# Side-chain replacements in a minibinder against AriR

A helical leucine lies at the center of the chosen site on AriR, a two-component-system connector protein from Escherichia. Other nonpolar side chains surround it, and charged residues border the patch. The binder is a 75-residue miniprotein. All structures and binding changes described here come from a computational model that evaluates predicted interfaces, and none is measured.

Target sequence: MSMQSQGMNFEMNLYAYLNKYDSRLSEEKLAIDKAVRDLYLYNEHVDNKSIILKLLSFLSSADDIVEKDIIRNALEVVLIFTLDDI

Starting binder sequence: NPPPPTRAEIEALVATTLAIERALIRIFLKDAERQGGITGETVASIAFIRRVMGSPIEDDRNLPPTVRLVRALAQ

Predicted complex (target, then binder):
Amino acid sequence: MSMQSQGMNFEMNLYAYLNKYDSRLSEEKLAIDKAVRDLYLYNEHVDNKSIILKLLSFLSSADDIVEKDIIRNALEVVLIFTLDDI
Amino acid sequence: NPPPPTRAEIEALVATTLAIERALIRIFLKDAERQGGITGETVASIAFIRRVMGSPIEDDRNLPPTVRLVRALAQ
């Protein structure tokens, strides 16, 4: 769904999905959390596009292949939620 | 230490990366159409997606990918 409730519903649904996992959260959740925090820090709207662009920025600056893989997996999580709406 | 990736695992990683790139572009294009059309910001976002997702794959194809991946996993 192109979220009619925009970034607030997307963010809430995404974190509800991530919170299904136990307290040993994956590195992917940490990357998404950092992206959301950066958006809040700069008063930017939180939605699928803004989270994706932030994660791409992290991917572009990462030097380590394992870190890159974590960020790609995080992008896949965001895509899964977005594609379920599309 | 995890075992080094197989050829099949490397090929799956490349295929997954290309699928992510395609899906990202579709999201941004669909959103642009919903908002009244493609803008300069849309084009810039898609160019960024292509640069970030596409360039590392092309570089890896020019170098033995198992050597790069094994060294990265060993760190």

The central leucine is target Leu56. In the starting design it is covered by Leu24 from the binder's first helix and by Phe48, Ile49, Val52 and Met53 from the second. The first helix also reaches target Lys49, Ile52 and Leu53 on one side and Arg72, Leu79 and Thr82 on the other. Each step modifies the reference, meaning the best design so far, and is compared with it. The starting design is the first reference.

Step 1. D31E lengthens binder Asp31, a first-helix residue that rests against target Lys49 and forms a salt bridge with it. Computed binding goes down, and the replacement is dropped. The model cannot place the variant with confidence. Because the charge is preserved, the likely difficulty is geometric: an extra methylene may carry the carboxylate past its best position.

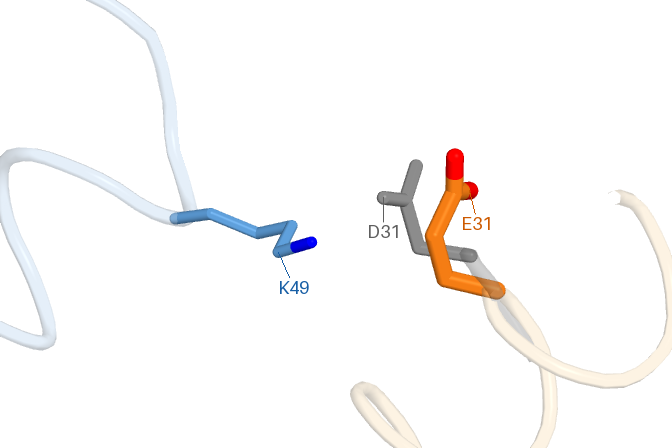
The D31E replacement, with the old side chain in gray, the new one in orange and target Lys49 in blue. In every panel, a dashed line is a polar contact in that particular model; the text follows the consensus of the predictions, so the two can differ.

Step 2. R34H puts histidine in place of Arg34, which lies farther along the binder's first helix and has no stable target contact. The calculation shows little difference, so the reference stands. His34 also finds no partner, consistent with a peripheral position. Binder Ile20 loses its contact with target Arg72 at no evident cost.

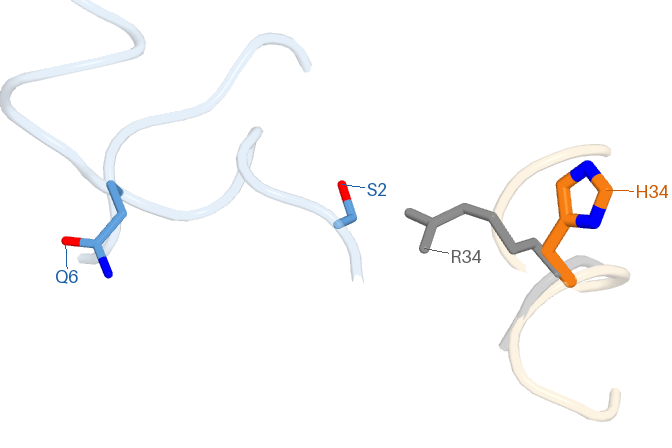
The R34H replacement, shown with target Ser2 and Gln6.

Step 3. I20W introduces an indole ring at binder Ile20, where the first helix meets target Arg72 and Leu79. The variant is predicted to bind worse and is set aside. No reliable bound arrangement emerges. A plausible reading is that the space between these target side chains accommodates isoleucine but not a broad, rigid ring.

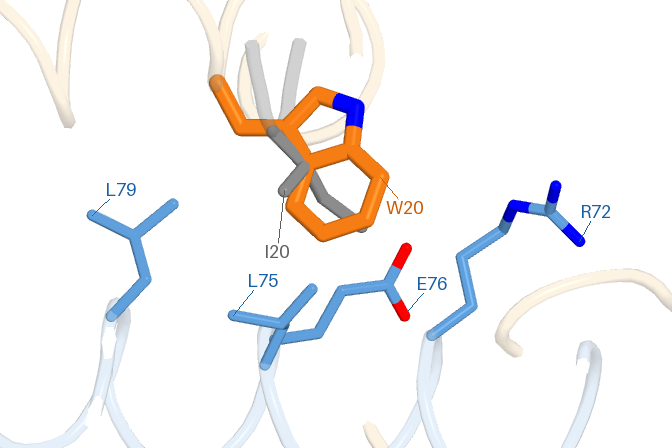
The I20W replacement with target Arg72, Leu75, Glu76 and Leu79.

Step 4. R51A trims Arg51, a residue of the binder's second helix with no persistent target contact, to a methyl group. The replacement is predicted to be tolerated, but brings no gain and is not kept. Ala51 is likewise unengaged, which suggests that neither length nor positive charge matters much here.

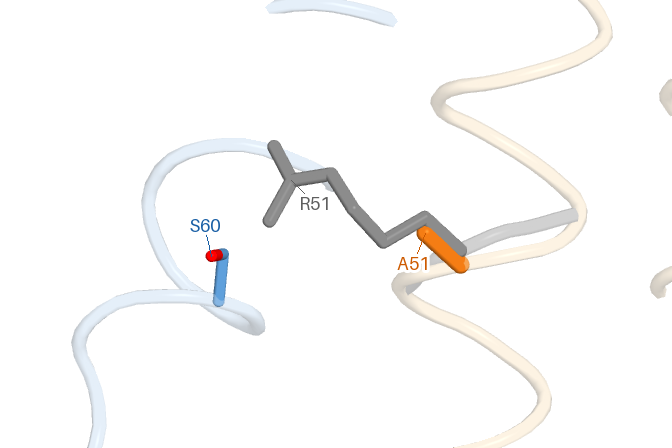
The R51A replacement, shown with target Ser60.

Step 5. D31Q exchanges binder Asp31, the salt-bridge partner of target Lys49, for a neutral amide. The calculation disfavors it, and aspartate stays. The variant's placement on the target is uncertain. Glutamine cannot form the ion pair, and it shares the extra length of the glutamate in step 1, so both results fit a preference for a short acidic side chain.

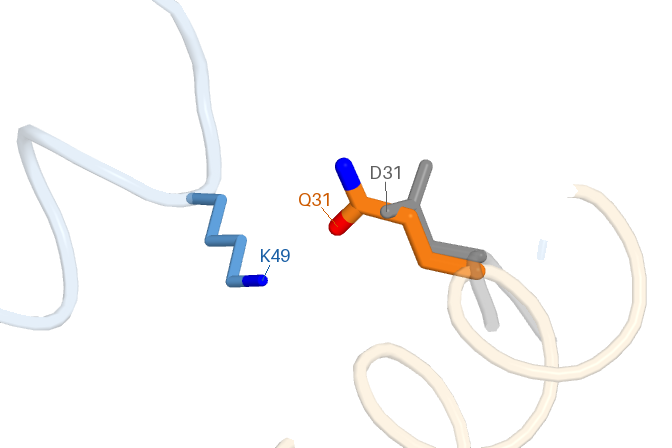
The D31Q replacement beside target Lys49.

Step 6. A23R places a long, basic side chain at binder Ala23, which touches target Leu79 from the first helix. Computed binding goes up, and the variant becomes the reference. Arg23 still lies against Leu79 and adds a hydrogen bond to its backbone, the probable source of the gain. Nearby packing rearranges: binder Ile20 picks up target Glu76, binder Ile20 and Ile27 leave Leu79, and binder Ile49 leaves target Leu56.

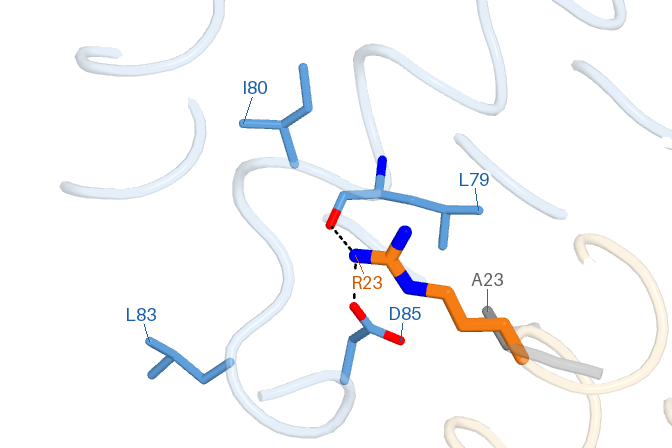
The A23R replacement with target Leu79, Ile80, Leu83 and Asp85.

Step 7. V43A and D59E are made together in the binder's second helix, where neither Val43 nor Asp59 holds a steady contact with the target. Predicted binding is essentially unchanged, and the pair is not carried forward. Ala43 and Glu59 gain no lasting contacts either, which probably explains the indifference to these modest changes in size.

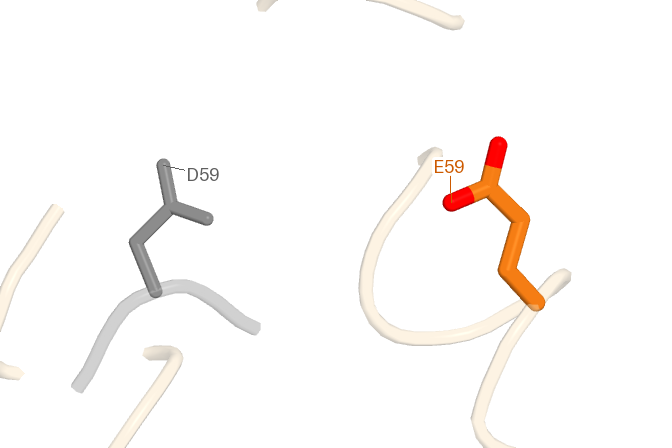
The D59E replacement, with the old binder laid onto the new pose and no target residue near enough to draw.

Step 8. M53R substitutes arginine for binder Met53, part of the second-helix surface over target Leu56. The replacement is predicted to be severely damaging, and the reference is retained. The model finds no convincing complex. Methionine is flexible and nonpolar, whereas arginine would presumably have to shed water from its charged tip beside a leucine that offers no compensation.

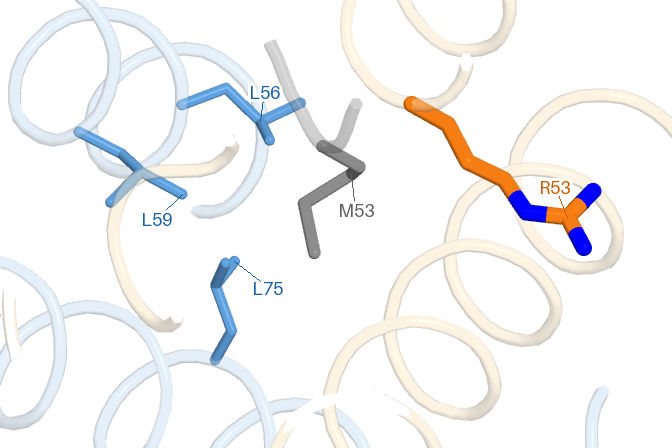
The M53R variant laid onto the earlier design's pose, with target Leu56, Leu59 and Leu75.

Step 9. L13Q and F48V alter both binder helices. Leu13, in the first, lies against target Arg72, while Phe48, in the second, covers target Leu56 and Ser57. Computed binding falls, and neither replacement is kept. The resulting structure is too uncertain for contacts to be assigned. Glutamine adds polarity and valine removes bulk, so either could weaken nonpolar packing, but their effects cannot be separated.

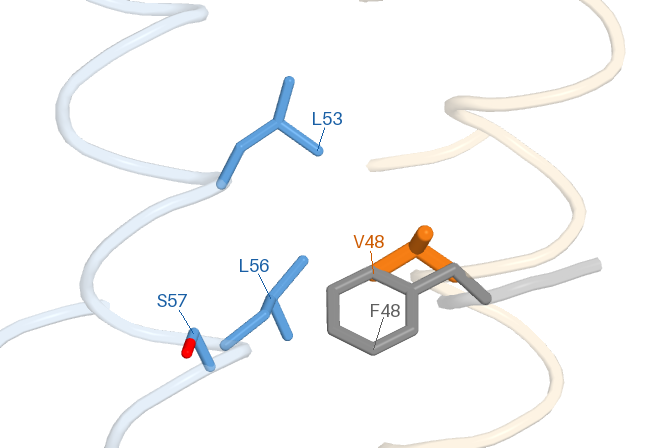
The F48V replacement with target Leu53, Leu56 and Ser57.

Step 10. R23V installs a short, branched side chain at binder Arg23, which contacts target Leu79 and hydrogen bonds to its backbone. The calculation strongly disfavors the variant, so arginine remains. No dependable pose is obtained. Valine's side chain cannot donate the hydrogen bond. Alanine also lacks that ability yet gives a defined interface, so valine's branching may additionally crowd the contact or strain the helix.

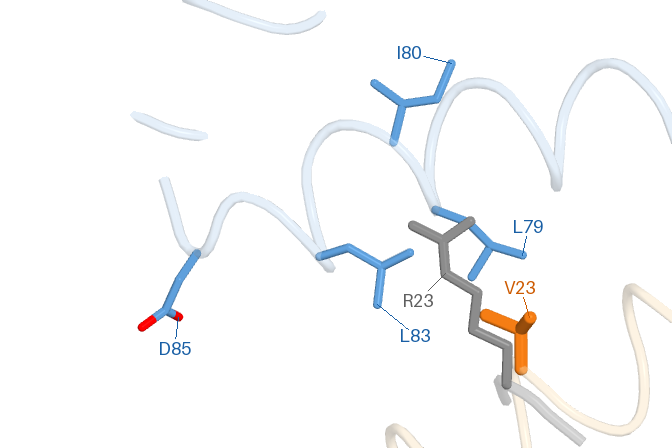
The R23V replacement with target Leu79, Ile80, Leu83 and Asp85.

Step 11. T16R and S45I enlarge two small binder residues. Thr16, in the first helix, only grazes target Glu76, and Ser45, in the second, just reaches target Leu53. The pair is predicted to be advantageous, and both enter the reference. Arg16 forms salt bridges with target Asp69 and Glu76, lies along Glu76 and hydrogen bonds to Asn73, while Ile45 remains in marginal contact with Leu53. The new polar network offers a plausible explanation, although neither replacement is tested alone.

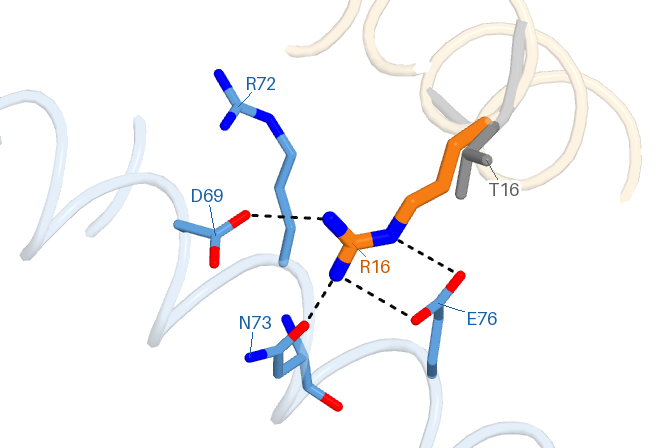
The T16R replacement with target Asp69, Arg72, Asn73 and Glu76.

Step 12. V52M lengthens binder Val52, a second-helix residue seated among target Leu56, Leu59 and Ser60. Computed binding goes down sharply, and valine is retained. Met52 keeps the contacts with Leu56 and Ser60 but loses Leu59. Both side chains are nonpolar, so the penalty probably reflects shape, with compact valine fitting where the longer chain cannot settle.

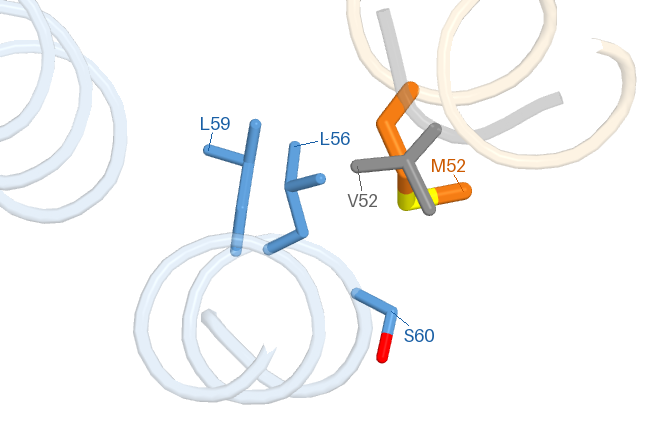
The V52M replacement with target Leu56, Leu59 and Ser60.

Step 13. F28I exchanges an aromatic side chain for an aliphatic one at binder Phe28, which spans target Lys49, Ile52 and Leu53 from the first helix. This variant is predicted to bind worse and is not adopted. Ile28 reaches only Lys49, suggesting that the ring's breadth is needed to cover the patch. Elsewhere, binder Lys30 meets target Asp84, binder Ile49 regains target Leu56, and binder Phe48 trades target Ser57 for Ser60, apparently without making up the loss.

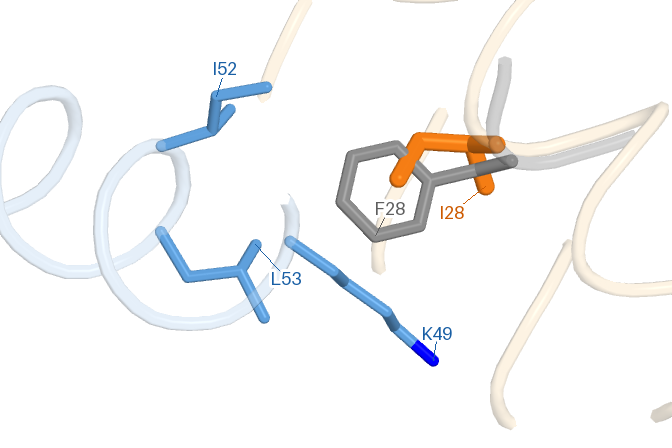
The F28I replacement with target Lys49, Ile52 and Leu53.

Step 14. P56L replaces binder Pro56, a second-helix residue in slight contact with target Arg72. Computed binding goes up by a large margin, making this variant the reference. The new leucine nestles against target Leu59, Lys68 and Arg72. It probably extends the nonpolar interface onto the hydrocarbon stems of the basic residues, and removing proline may also steady the helix. Binder Thr17 gains a hydrogen bond to Arg72, and binder Ile20 now touches that residue too. Against this, binder Arg16 loses its salt bridge to target Asp69, and binder Arg34 approaches the like-charged target Lys49.

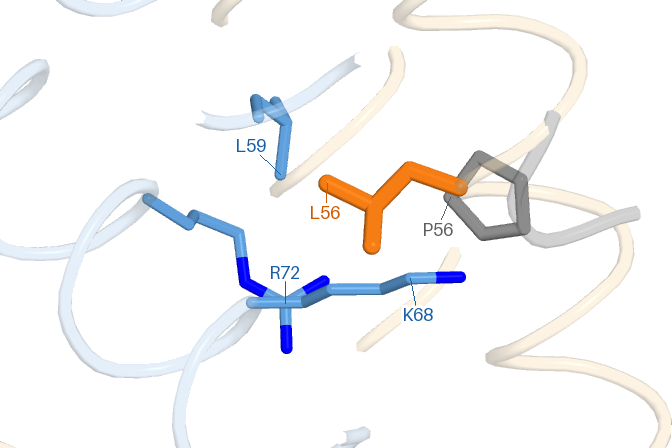
The P56L replacement with target Leu59, Lys68 and Arg72.

Step 15. K30R and T66S change binder Lys30, which hydrogen bonds from the first helix to the backbone of target Asp85, and binder Thr66, a loop residue with no regular target partner. The calculation is neutral toward the pair, leaving the reference in place. Arg30 rests on Asp85 and forms a salt bridge with it, Ser66 stays unengaged, and binder Arg34 is no longer close to target Lys49. These contacts look helpful and do not explain the lack of gain.

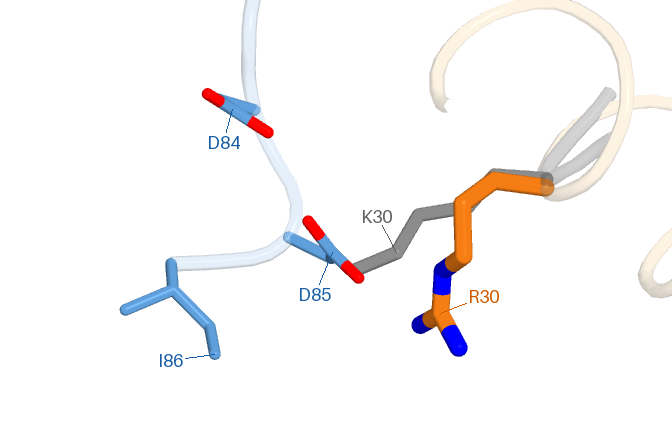
The K30R replacement with target Asp84, Asp85 and Ile86.

Step 16. R34S removes the positive charge of binder Arg34, which in the reference sits near target Lys49. Computed binding holds level, and the replacement is not kept. Ser34 ends the like-charge encounter but makes no stable contact of its own. Any repulsion is probably weak, perhaps because water screens it at the edge of the interface.

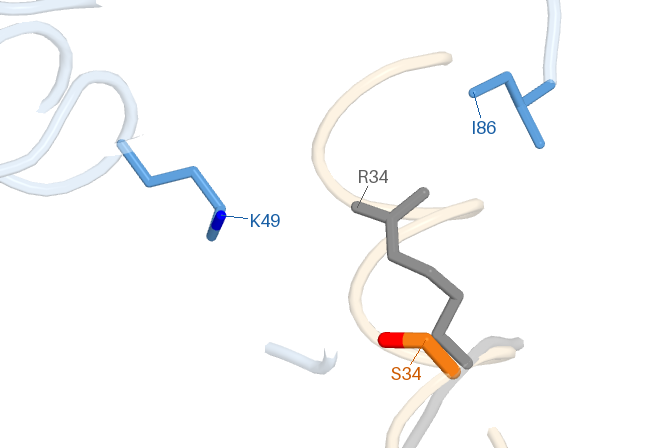
The R34S replacement with target Lys49 and Ile86.

Step 17. R23H and D31Y introduce rings into the binder's first helix. In the current reference, Arg23 hydrogen bonds to the backbones of target Leu79 and Thr82, lies against Leu79 and Asp84, and forms a salt bridge with Asp84. Binder Asp31 still pairs with target Lys49. The combination is predicted to be damaging and is discarded. His23 retains only the packing against Leu79. Tyr31 hydrogen bonds to target Asn48 and the Lys49 backbone and touches Lys49 and Ile86. Despite some new peripheral contacts, both salt bridges disappear and binder Leu24 parts from target Ile52 and Leu56. These losses probably account for the decline, which cannot be assigned to either replacement alone.

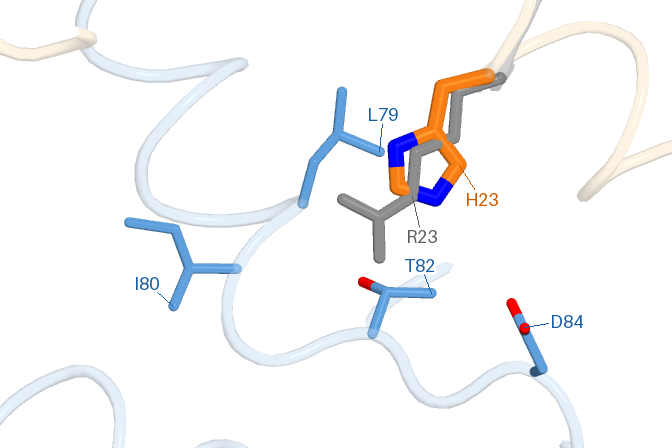
The R23H replacement with target Leu79, Ile80, Thr82 and Asp84.

The best design overall is the reference established in step 14. It carries T16R, A23R, S45I and P56L and is predicted to bind far better than the start, with a confidently modelled interface.

Final binder sequence: NPPPPTRAEIEALVARTLAIERRLIRIFLKDAERQGGITGETVAIIAFIRRVMGSLIEDDRNLPPTVRLVRALAQ

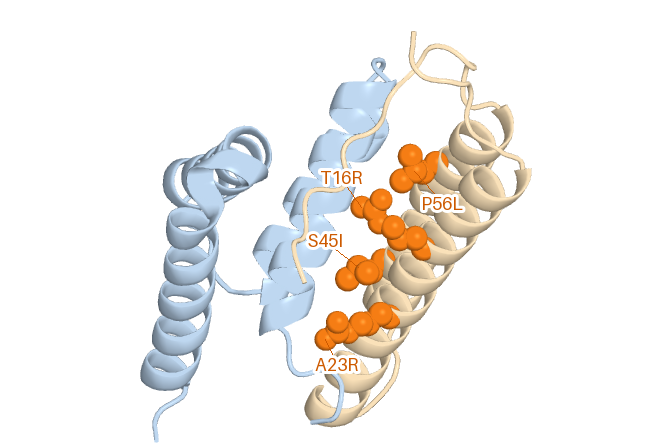
The whole final complex, with the target in pale blue, the binder in pale orange and the side chains that differ from the start as orange spheres.

Against AriR, the predictions favor a closely fitted nonpolar center. Binder Leu24 and Phe48 cover target Leu56, an aromatic ring at binder position 28 spans target Ile52 and Leu53, and a compact valine at 52 meets target Leu59 and Ser60. Leucine at binder position 56 extends this surface toward target Lys68 and Arg72. Medium-sized nonpolar residues suit binder positions 20 and 53.

Around that center, the predictions favor complementary charges of suitable reach: a short aspartate at binder position 31 for target Lys49, and a long arginine at 23 for target Asp84 and the backbones of Leu79 and Thr82. Arginine at binder position 16, facing target Asn73 and Glu76, is favored in combination with isoleucine at 45, which rests on target Leu53 in the final model. Binder positions 30, 34, 43, 51, 59 and 66 tolerate the replacements tried without benefiting from them.

The calculation weighs most heavily against arginine at binder position 53, methionine at 52 and valine at 23, and it much prefers leucine to proline at 56. It also disfavors tryptophan at 20, isoleucine at 28 and longer side chains at 31. Preserving charge or nonpolar character is therefore not enough in these predictions, since length and shape must also match the target surface.